The target is a class IV adenylate cyclase from Thermoprotei: MKEREIKFRLVGKESYMKLKEWLSKECSLKSEVLEIDDYFQHPCRDFGLTDEALRLRRDERKDQVKIYLTYKGPRETSYMKVREEINIELASSKWHDEMMKILLEKLGFKHIATIEKQRIEYDCKSYTASLDIVKDLGLFVEFELKPEANPSELFGDIEKILDQNVELELVEQTYLELLLSGIRN

The starting binder is a nanobody, numbered sequentially along its chain: QVQLQESGGGLVQAGGSLRLSCTASGRTSRIYEMGWFRQAPGKEREFVATVILSVDTTDYADSVKGRFTISRDNAKNTVYLQMNSLKPEDTAVYYCAASSSFITNDPNEFDYWGQGTQVTVSS

Backbone model:
């Protein structure tokens, strides 16, 4: 399973609001979530050097909580970020994410960061768009291509978005990398 | 349930300054945005300034840009409005507002409101 995505920083609340309006008209609202992501370092492999990640995600929705354990493999060099992803949904009782955290720590993994974001997801035919307010980091959008989708619609839509005077800055770093470097909004 | 308490209003001469404060109490963990709105007699409530709490991103009405500054103190759950170079047309009741929903400038989308504090600017 390979993730193909592109991330931009949104410059200011005005660009966020313009993009939200555009996505609301051109795409379908999929979800609104509060995501709390805990990242863990392997006890013997330096994930910073190997370009791997292990994430425990808590997605809080209005009526439910979803919990995921996710492994991300090294990024491949291409015109979009491409990496292997193994995603496992856990039982959604409120103590299972805490138990998983304890289990990882007993196995020698170390908690290195928590990333909290408010996320609005949109279904946009060939891609999904995630409009993010990331605590301490700023305002962002991530576009992820659906499996086997051609990127031409996405890049065309990005041009249309830019024509609406939405200010986007390409971000090559993951949110984890931004947080660990101390880069702020 | 969130309660908002404003302070700092008063009478000031044109060209002067005032600093408003608003302290949030209660279940504040789901408050994502706070801001200031104002209402002059006979007019509708209008947007003045907002701050997105998790990222400190601010927004201002055009009529106050460069004169007003919104800021906050997370340790005290307090938001401030520094109002400089005040004009008689800034005379209004100023309301603190908070939203537990996602980001907006629409006063109808703010969930919690303070009682308001009068600001009067004399010429």
């Amino acid at each position: 399973m390979k993730e193909r995505e592109i991330k931009f920083r949104l410059v200011g609340k005005e660009s966020y609001m313009k993009l939200k309006e555009w996505l609301s008209k051109e795409c379908s609202l999929k979800s609104e979530v509060l995501e709390i992501d805990d990242y863990f370092q392997h006890p013997c492999r330096d994930f910073g050097l190997t370009d791997e990640a292990l994430r425990l995600r808590r997605d809080e929705r209005k009526d439910q909580v979803k919990i995921y354990l996710t492994y991300k493999g090294p990024r491949e060099t291409s015109y979009m970020k491409v990496r292997e992803e193994i995603n496992i949904e856990l039982a959604s009782s409120k103590w299972h994410d805490e138990m998983m955290k304890i289990l990882l720590e007993k196995l020698g993994f170390k908690h290195i960061a928590t990333i909290e974001k408010q996320r609005i997801e949109y279904d946009c035919k060939s891609y999904t768009a995630s409009l993010d307010i990331v605590k301490d980091l700023g305002l962002f959008v991530e576009f992820e291509l659906k499996p086997e989708a051609n990127p031409s619609e996405l890049f065309g839509d990005i041009e249309k978005i830019l024509d609406q005077n939405v200010e986007l800055e390409l971000v090559e770093q993951t949110y984890l990398e931004l947080l660990l470097s101390g880069i702020r909004n | 349930q969130v309660q908002l308490q404003e302070s700092g209003g008063g009478l000031v001469q044109a060209g002067g300054s005032l600093r408003l404060s608003c302290t949030a109490s209660g279940r504040t963990s789901r408050i994502y945005e706070m801001g200031w709105f104002r209402q002059a007699p006979g007019k509708e409530r209008e947007f003045v300034a907002t701050v997105i709490l998790s990222v400190d991103t601010t927004d201002y009405a055009d009529s106050v840009k460069g004169r007003f500054t919104i800021s906050r103190d997370n340790a005290k759950n307090t938001v401030y409005l520094q109002m400089n170079s005040l004009k008689p047309e800034d005379t209004a009741v100023y309301y603190c507002a908070a939203s537990s929903s996602f980001i907006t400038n629409d006063p109808n989308e703010f969930d919690y409101w303070g009682q308001g504090t009068q600001v009067t600017v004399s010429s």

The structures and outcomes that follow were all computed, and none was measured at the bench.

## Variant 1

We began with T57N+D59G+F102M+I103R. In the binder's CDR2, T57 and D59 rested against target K13. In CDR3, F102 touched target E32, and I103 lay against K13, Y16 and I133.

This variant was predicted to bind far worse than the start, and no reliable complex emerged. An arginine in a largely nonpolar site beside a lysine may have been costly, though any of the mutations could have contributed.

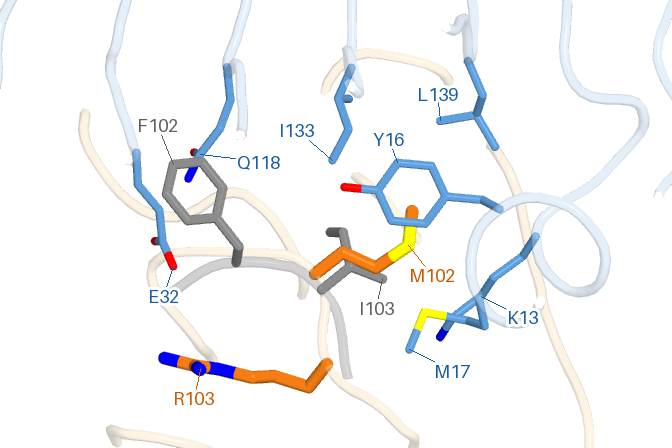
F102M and I103R near target K13, Y16, E32 and I133, with old side chains gray, new ones orange and target residues blue. In every panel, a dashed line is a polar contact in that particular model; some don't hold up in repeat predictions, and the text doesn't count them.

## Variant 2

Next came I31T+T57V+F102W+T104S. I31, in CDR1, had no lasting target contact. T57 touched target K13, F102 touched E32, and the backbone of T104 hydrogen-bonded to K13.

Predicted to bind better, this became the best design so far. V57 reached target L139 as well as K13, W102 hydrogen-bonded to E32 and met I120, and S104 kept the backbone bond. Binder I103 also gained target M17. Extra nonpolar contact plausibly helped, but no single mutation could be credited.

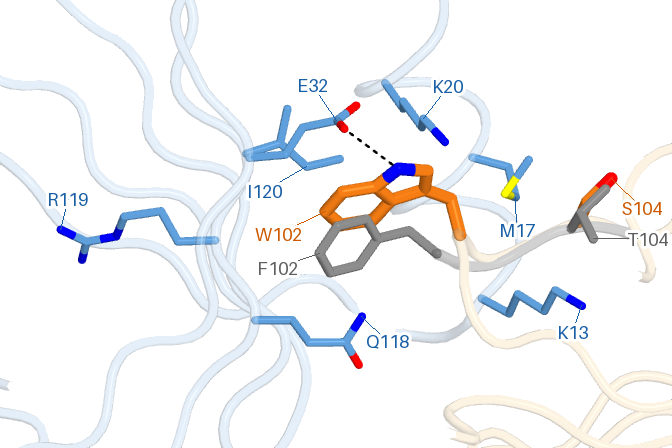
F102W and T104S with target K13, E32 and I120.

## Variant 3

E33N+N105Q altered two partners of target K13: E33 in CDR1 formed a salt bridge with it, and N105 in CDR3 a hydrogen bond.

The pair was predicted to bind far worse and was dropped. The binder's placement became uncertain, perhaps because asparagine could not balance the lysine's charge, or because glutamine was too long for the hydrogen bond.

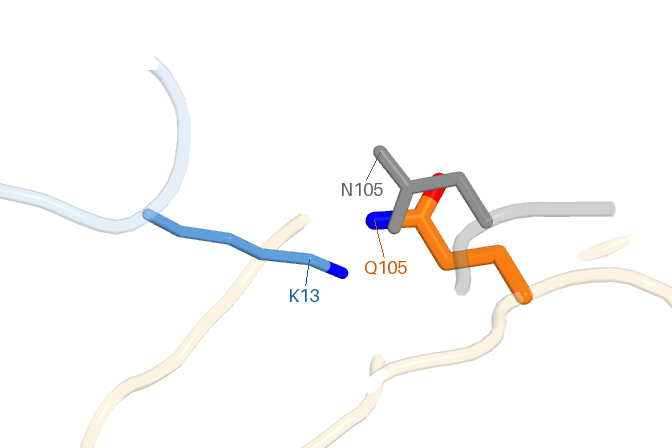
N105Q beside target K13.

## Variant 4

Y32S+V55H+S104Y+N105S spanned all three loops. Binder Y32 leaned on target Q118, V55 sat against I133 and G138, and S104 and N105 hydrogen-bonded to K13.

Binding was predicted to be far worse, with no dependable arrangement of the chains, and we kept variant 2. Histidine or tyrosine may have crowded a site that had held a small residue.

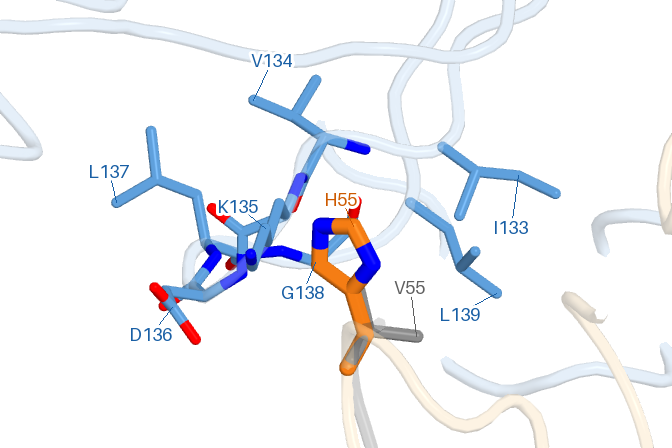
V55H near target I133 and G138, with the variant laid onto the earlier design's pose.

## Variant 5

In Y32R+I103V, the outgoing tyrosine touched target Q118, and the isoleucine touched K13, Y16, M17 and I133.

The new sequence was predicted to bind better and was carried forward. R32 stayed against Q118, while V103 kept only K13 and Y16. Binder W102 lost its hydrogen bond to target E32 but reached K20, and N105 reached M17. Perhaps the smaller valine let CDR3 settle along the helix bearing these residues, though the arginine could also have mattered.

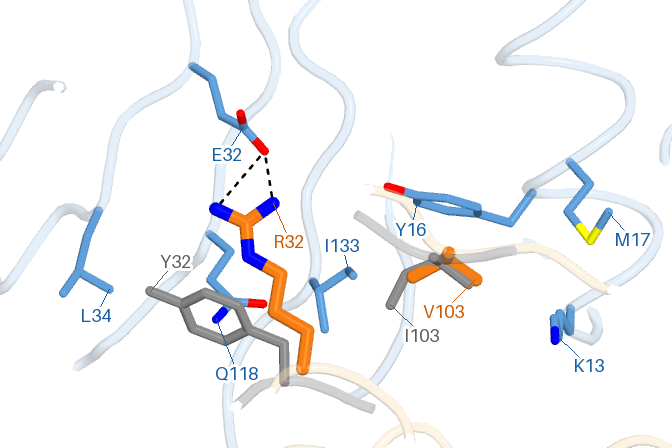
I103V and Y32R with target K13, Y16, M17, Q118 and I133.

## Variant 6

S29D+R32Y changed CDR1, where S29 had no consistent partner and R32 lay against target Q118.

It was predicted to bind about as well, so variant 5 stayed. D29 found no steady partner either, and Y32 touched Q118, as did binder W102. Contacts from I52 to target L139, W102 to K20 and N105 to M17 disappeared. Either long side chain seemed workable beside Q118.

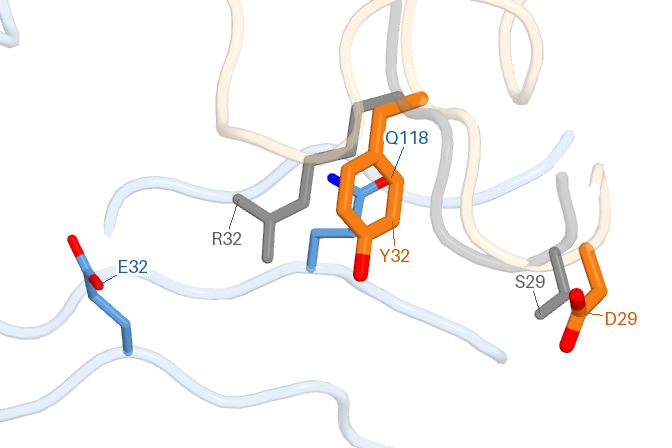
R32Y and S29D with target E32 and Q118.

## Variant 7

R32N+V55M replaced the arginine against target Q118 and the valine against I133 and G138.

We set this variant aside, as it was predicted to bind far worse. Its binding mode was unresolved. Asparagine may have been too short to reach Q118, or methionine too long for the surface around G138.

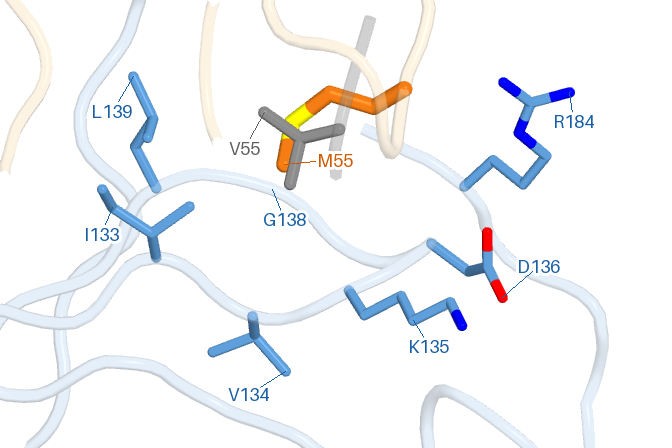
V55M near target I133, G138 and L139.

## Variant 8

R32L+E33N changed neighbors in CDR1, which had touched target Q118 and formed the salt bridge with K13, respectively.

The predicted binding was far worse, and neither mutation was kept. No trustworthy complex formed. E33N had now appeared in two such results, suggesting that the charge mattered, though it was never tested alone.

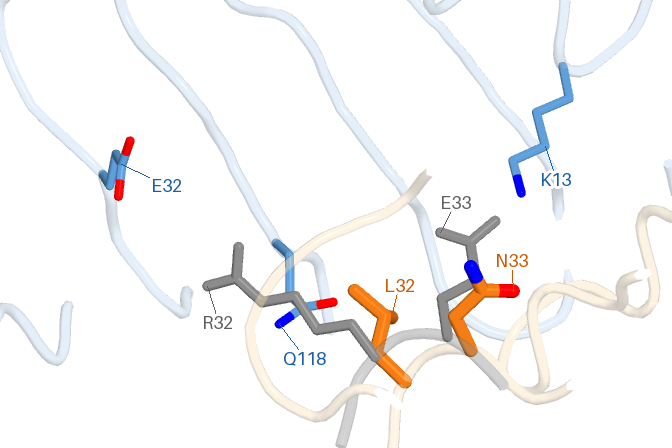
R32L and E33N with target K13 and Q118.

## Variant 9

With V55I+S104E, we enlarged the valine against target I133 and G138, and replaced the serine whose backbone bonded to K13.

This design was predicted to bind far worse and went no further. Yet I55 added target K135 and L139, and E104 kept the backbone bond while forming a salt bridge with K20. Meanwhile, binder I52 lost K13 and L139, and V57 lost L139. The larger isoleucine may have displaced its neighbors, but the contacts did not fully explain so large a drop.

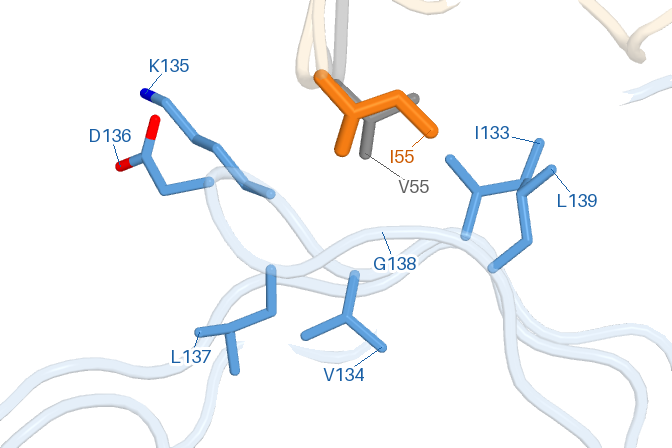
V55I with target I133, K135, G138 and L139.

## Variant 10

I52F+S54D+V55A+S104Y centered on CDR2. I52 touched target K13, I133 and L139, while S54 touched K135 and made a backbone-to-backbone hydrogen bond with D136. V55 met I133 and G138, and the S104 backbone bonded to K13.

Predicted to bind far worse, it left variant 5 in place. The model could not position it with confidence. The aromatic rings may have been too bulky, or D54 may have repelled target D136.

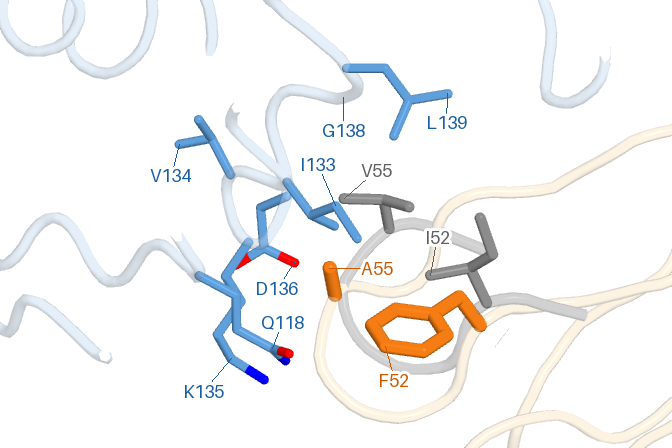
V55A and I52F near target I133, G138 and L139.

## Variant 11

S29D+W102M combined a position lacking steady target contact with one where tryptophan lay against target K20 and I120.

This combination was predicted to bind better and became the best design so far. D29 remained without a steady partner, and M102 only grazed K20, so their contacts did not explain the gain. In this model, binder R32 also hydrogen-bonded to target Q118. A large ring at 102 appeared unnecessary.

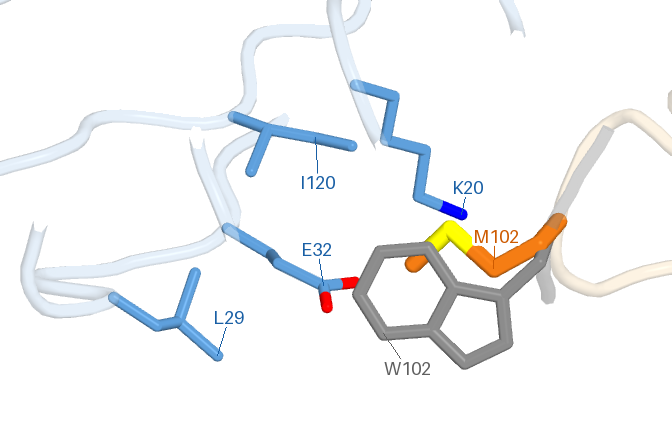
W102M near target K20 and I120.

## Variant 12

R32Y+S104T replaced the arginine that touched and hydrogen-bonded to target Q118, and the serine with the backbone bond to K13.

The variant was predicted to bind worse and was not kept. T104 preserved the backbone bond, while Y32 touched Q118 without hydrogen-bonding. That loss, or threonine's extra methyl group, may have been responsible.

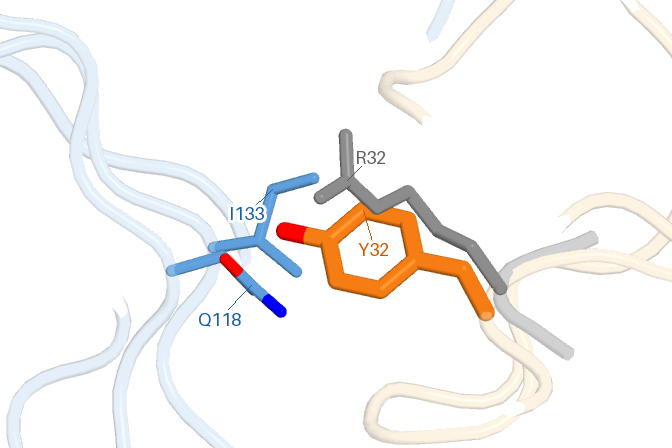
R32Y with target Q118 and I133.

## Variant 13

In R30G+T50L+V103A+N105H, binder R30 had formed a salt bridge with target E60, and T50 a hydrogen bond with K13. V103 had touched K13 and Y16, while N105 had bonded to K13 and touched M17.

Binding was predicted to be far worse, so variant 11 stayed. G30 and H105 made no lasting contact, and L50 touched K13 without bonding. The backbone bond to K13 passed from binder S104 to A103, and M102 took over contact with Y16. CDR3 appeared to have slipped by one residue, which probably compounded the lost polar contacts.

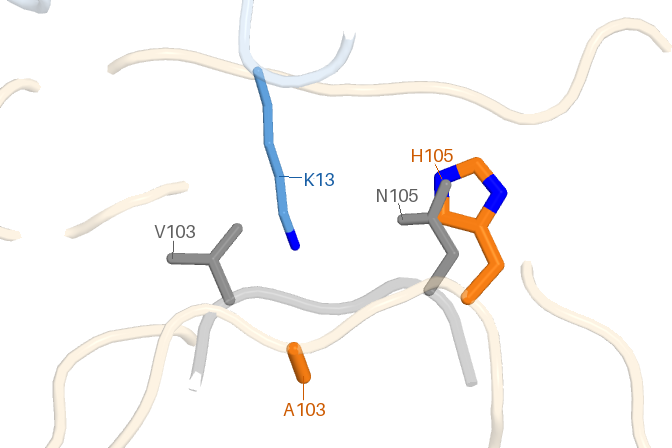
V103A and N105H beside target K13, with the old binder laid onto the new pose.

## Variant 14

S104T+N105H changed adjacent CDR3 residues that both hydrogen-bonded to target K13, with N105 also touching M17.

These mutations were predicted to make the nanobody bind far worse and were discarded. Both new residues merely brushed the target, and binder T50 lost its bond to K13. Again the backbone bond moved to position 103, and M102 reached target Y16. Since T104 had held that bond in other designs, histidine was the likelier cause.

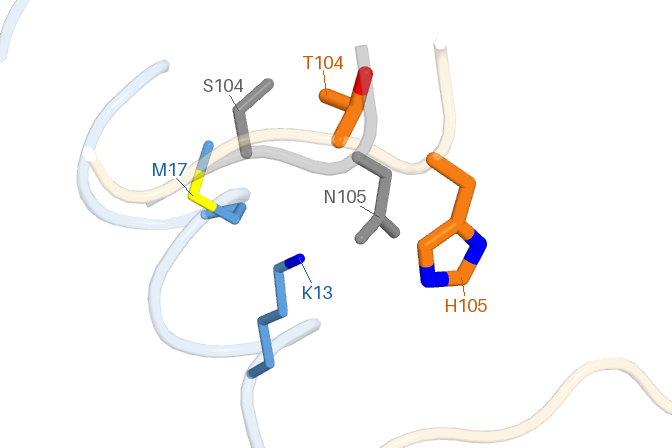
S104T and N105H with target K13 and M17.

## Variant 15

V103S+N105R replaced the valine against target K13 and Y16, and the asparagine that bonded to K13 and touched M17.

The result was predicted to bind far worse. R105 had no stable contact, S103 took the backbone bond from S104, and M102 moved onto target K13, Y16 and M17. A positive charge near K13, or a polar residue at 103, may have caused the slip.

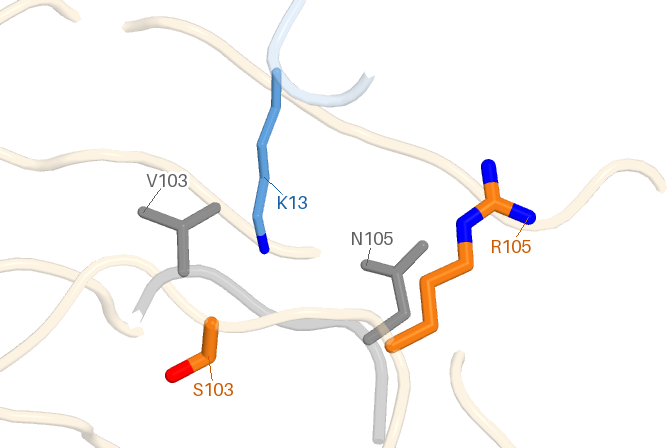
V103S and N105R beside target K13, with the old binder laid onto the new pose.

## What the predictions favored

Variant 11 was the best overall. It carried S29D+I31T+Y32R+T57V+F102M+I103V+T104S and was predicted to bind far better than the start, with a confidently modelled interface.

Its sequence was: QVQLQESGGGLVQAGGSLRLSCTASGRTDRTREMGWFRQAPGKEREFVATVILSVDVTDYADSVKGRFTISRDNAKNTVYLQMNSLKPEDTAVYYCAASSSMVSNDPNEFDYWGQGTQVTVSS

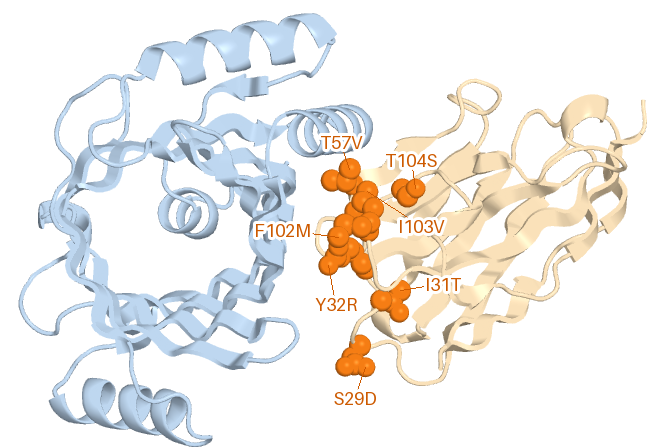
The final complex, with the target pale blue, the binder pale orange and side chains that differ from the start as orange spheres.

Above all, the predictions favored surrounding target K13, with an acid at binder position 33, small hydrogen-bonding side chains at T50 and N105, the backbone of S104, and D59 alongside. They favored compact nonpolar residues at I52, V55 and V57 against target I133, G138 and L139, and at V103 against K13 and Y16. At the edges, binder S54 paired its backbone with target D136, R30 formed a salt bridge with E60, and R32 hydrogen-bonded to Q118.

They disfavored neutralizing binder E33, replacing N105 or V55, placing a large side chain at 104, and putting alanine, serine or arginine at 103. Those mutations always came with others, so each warning remains an inference.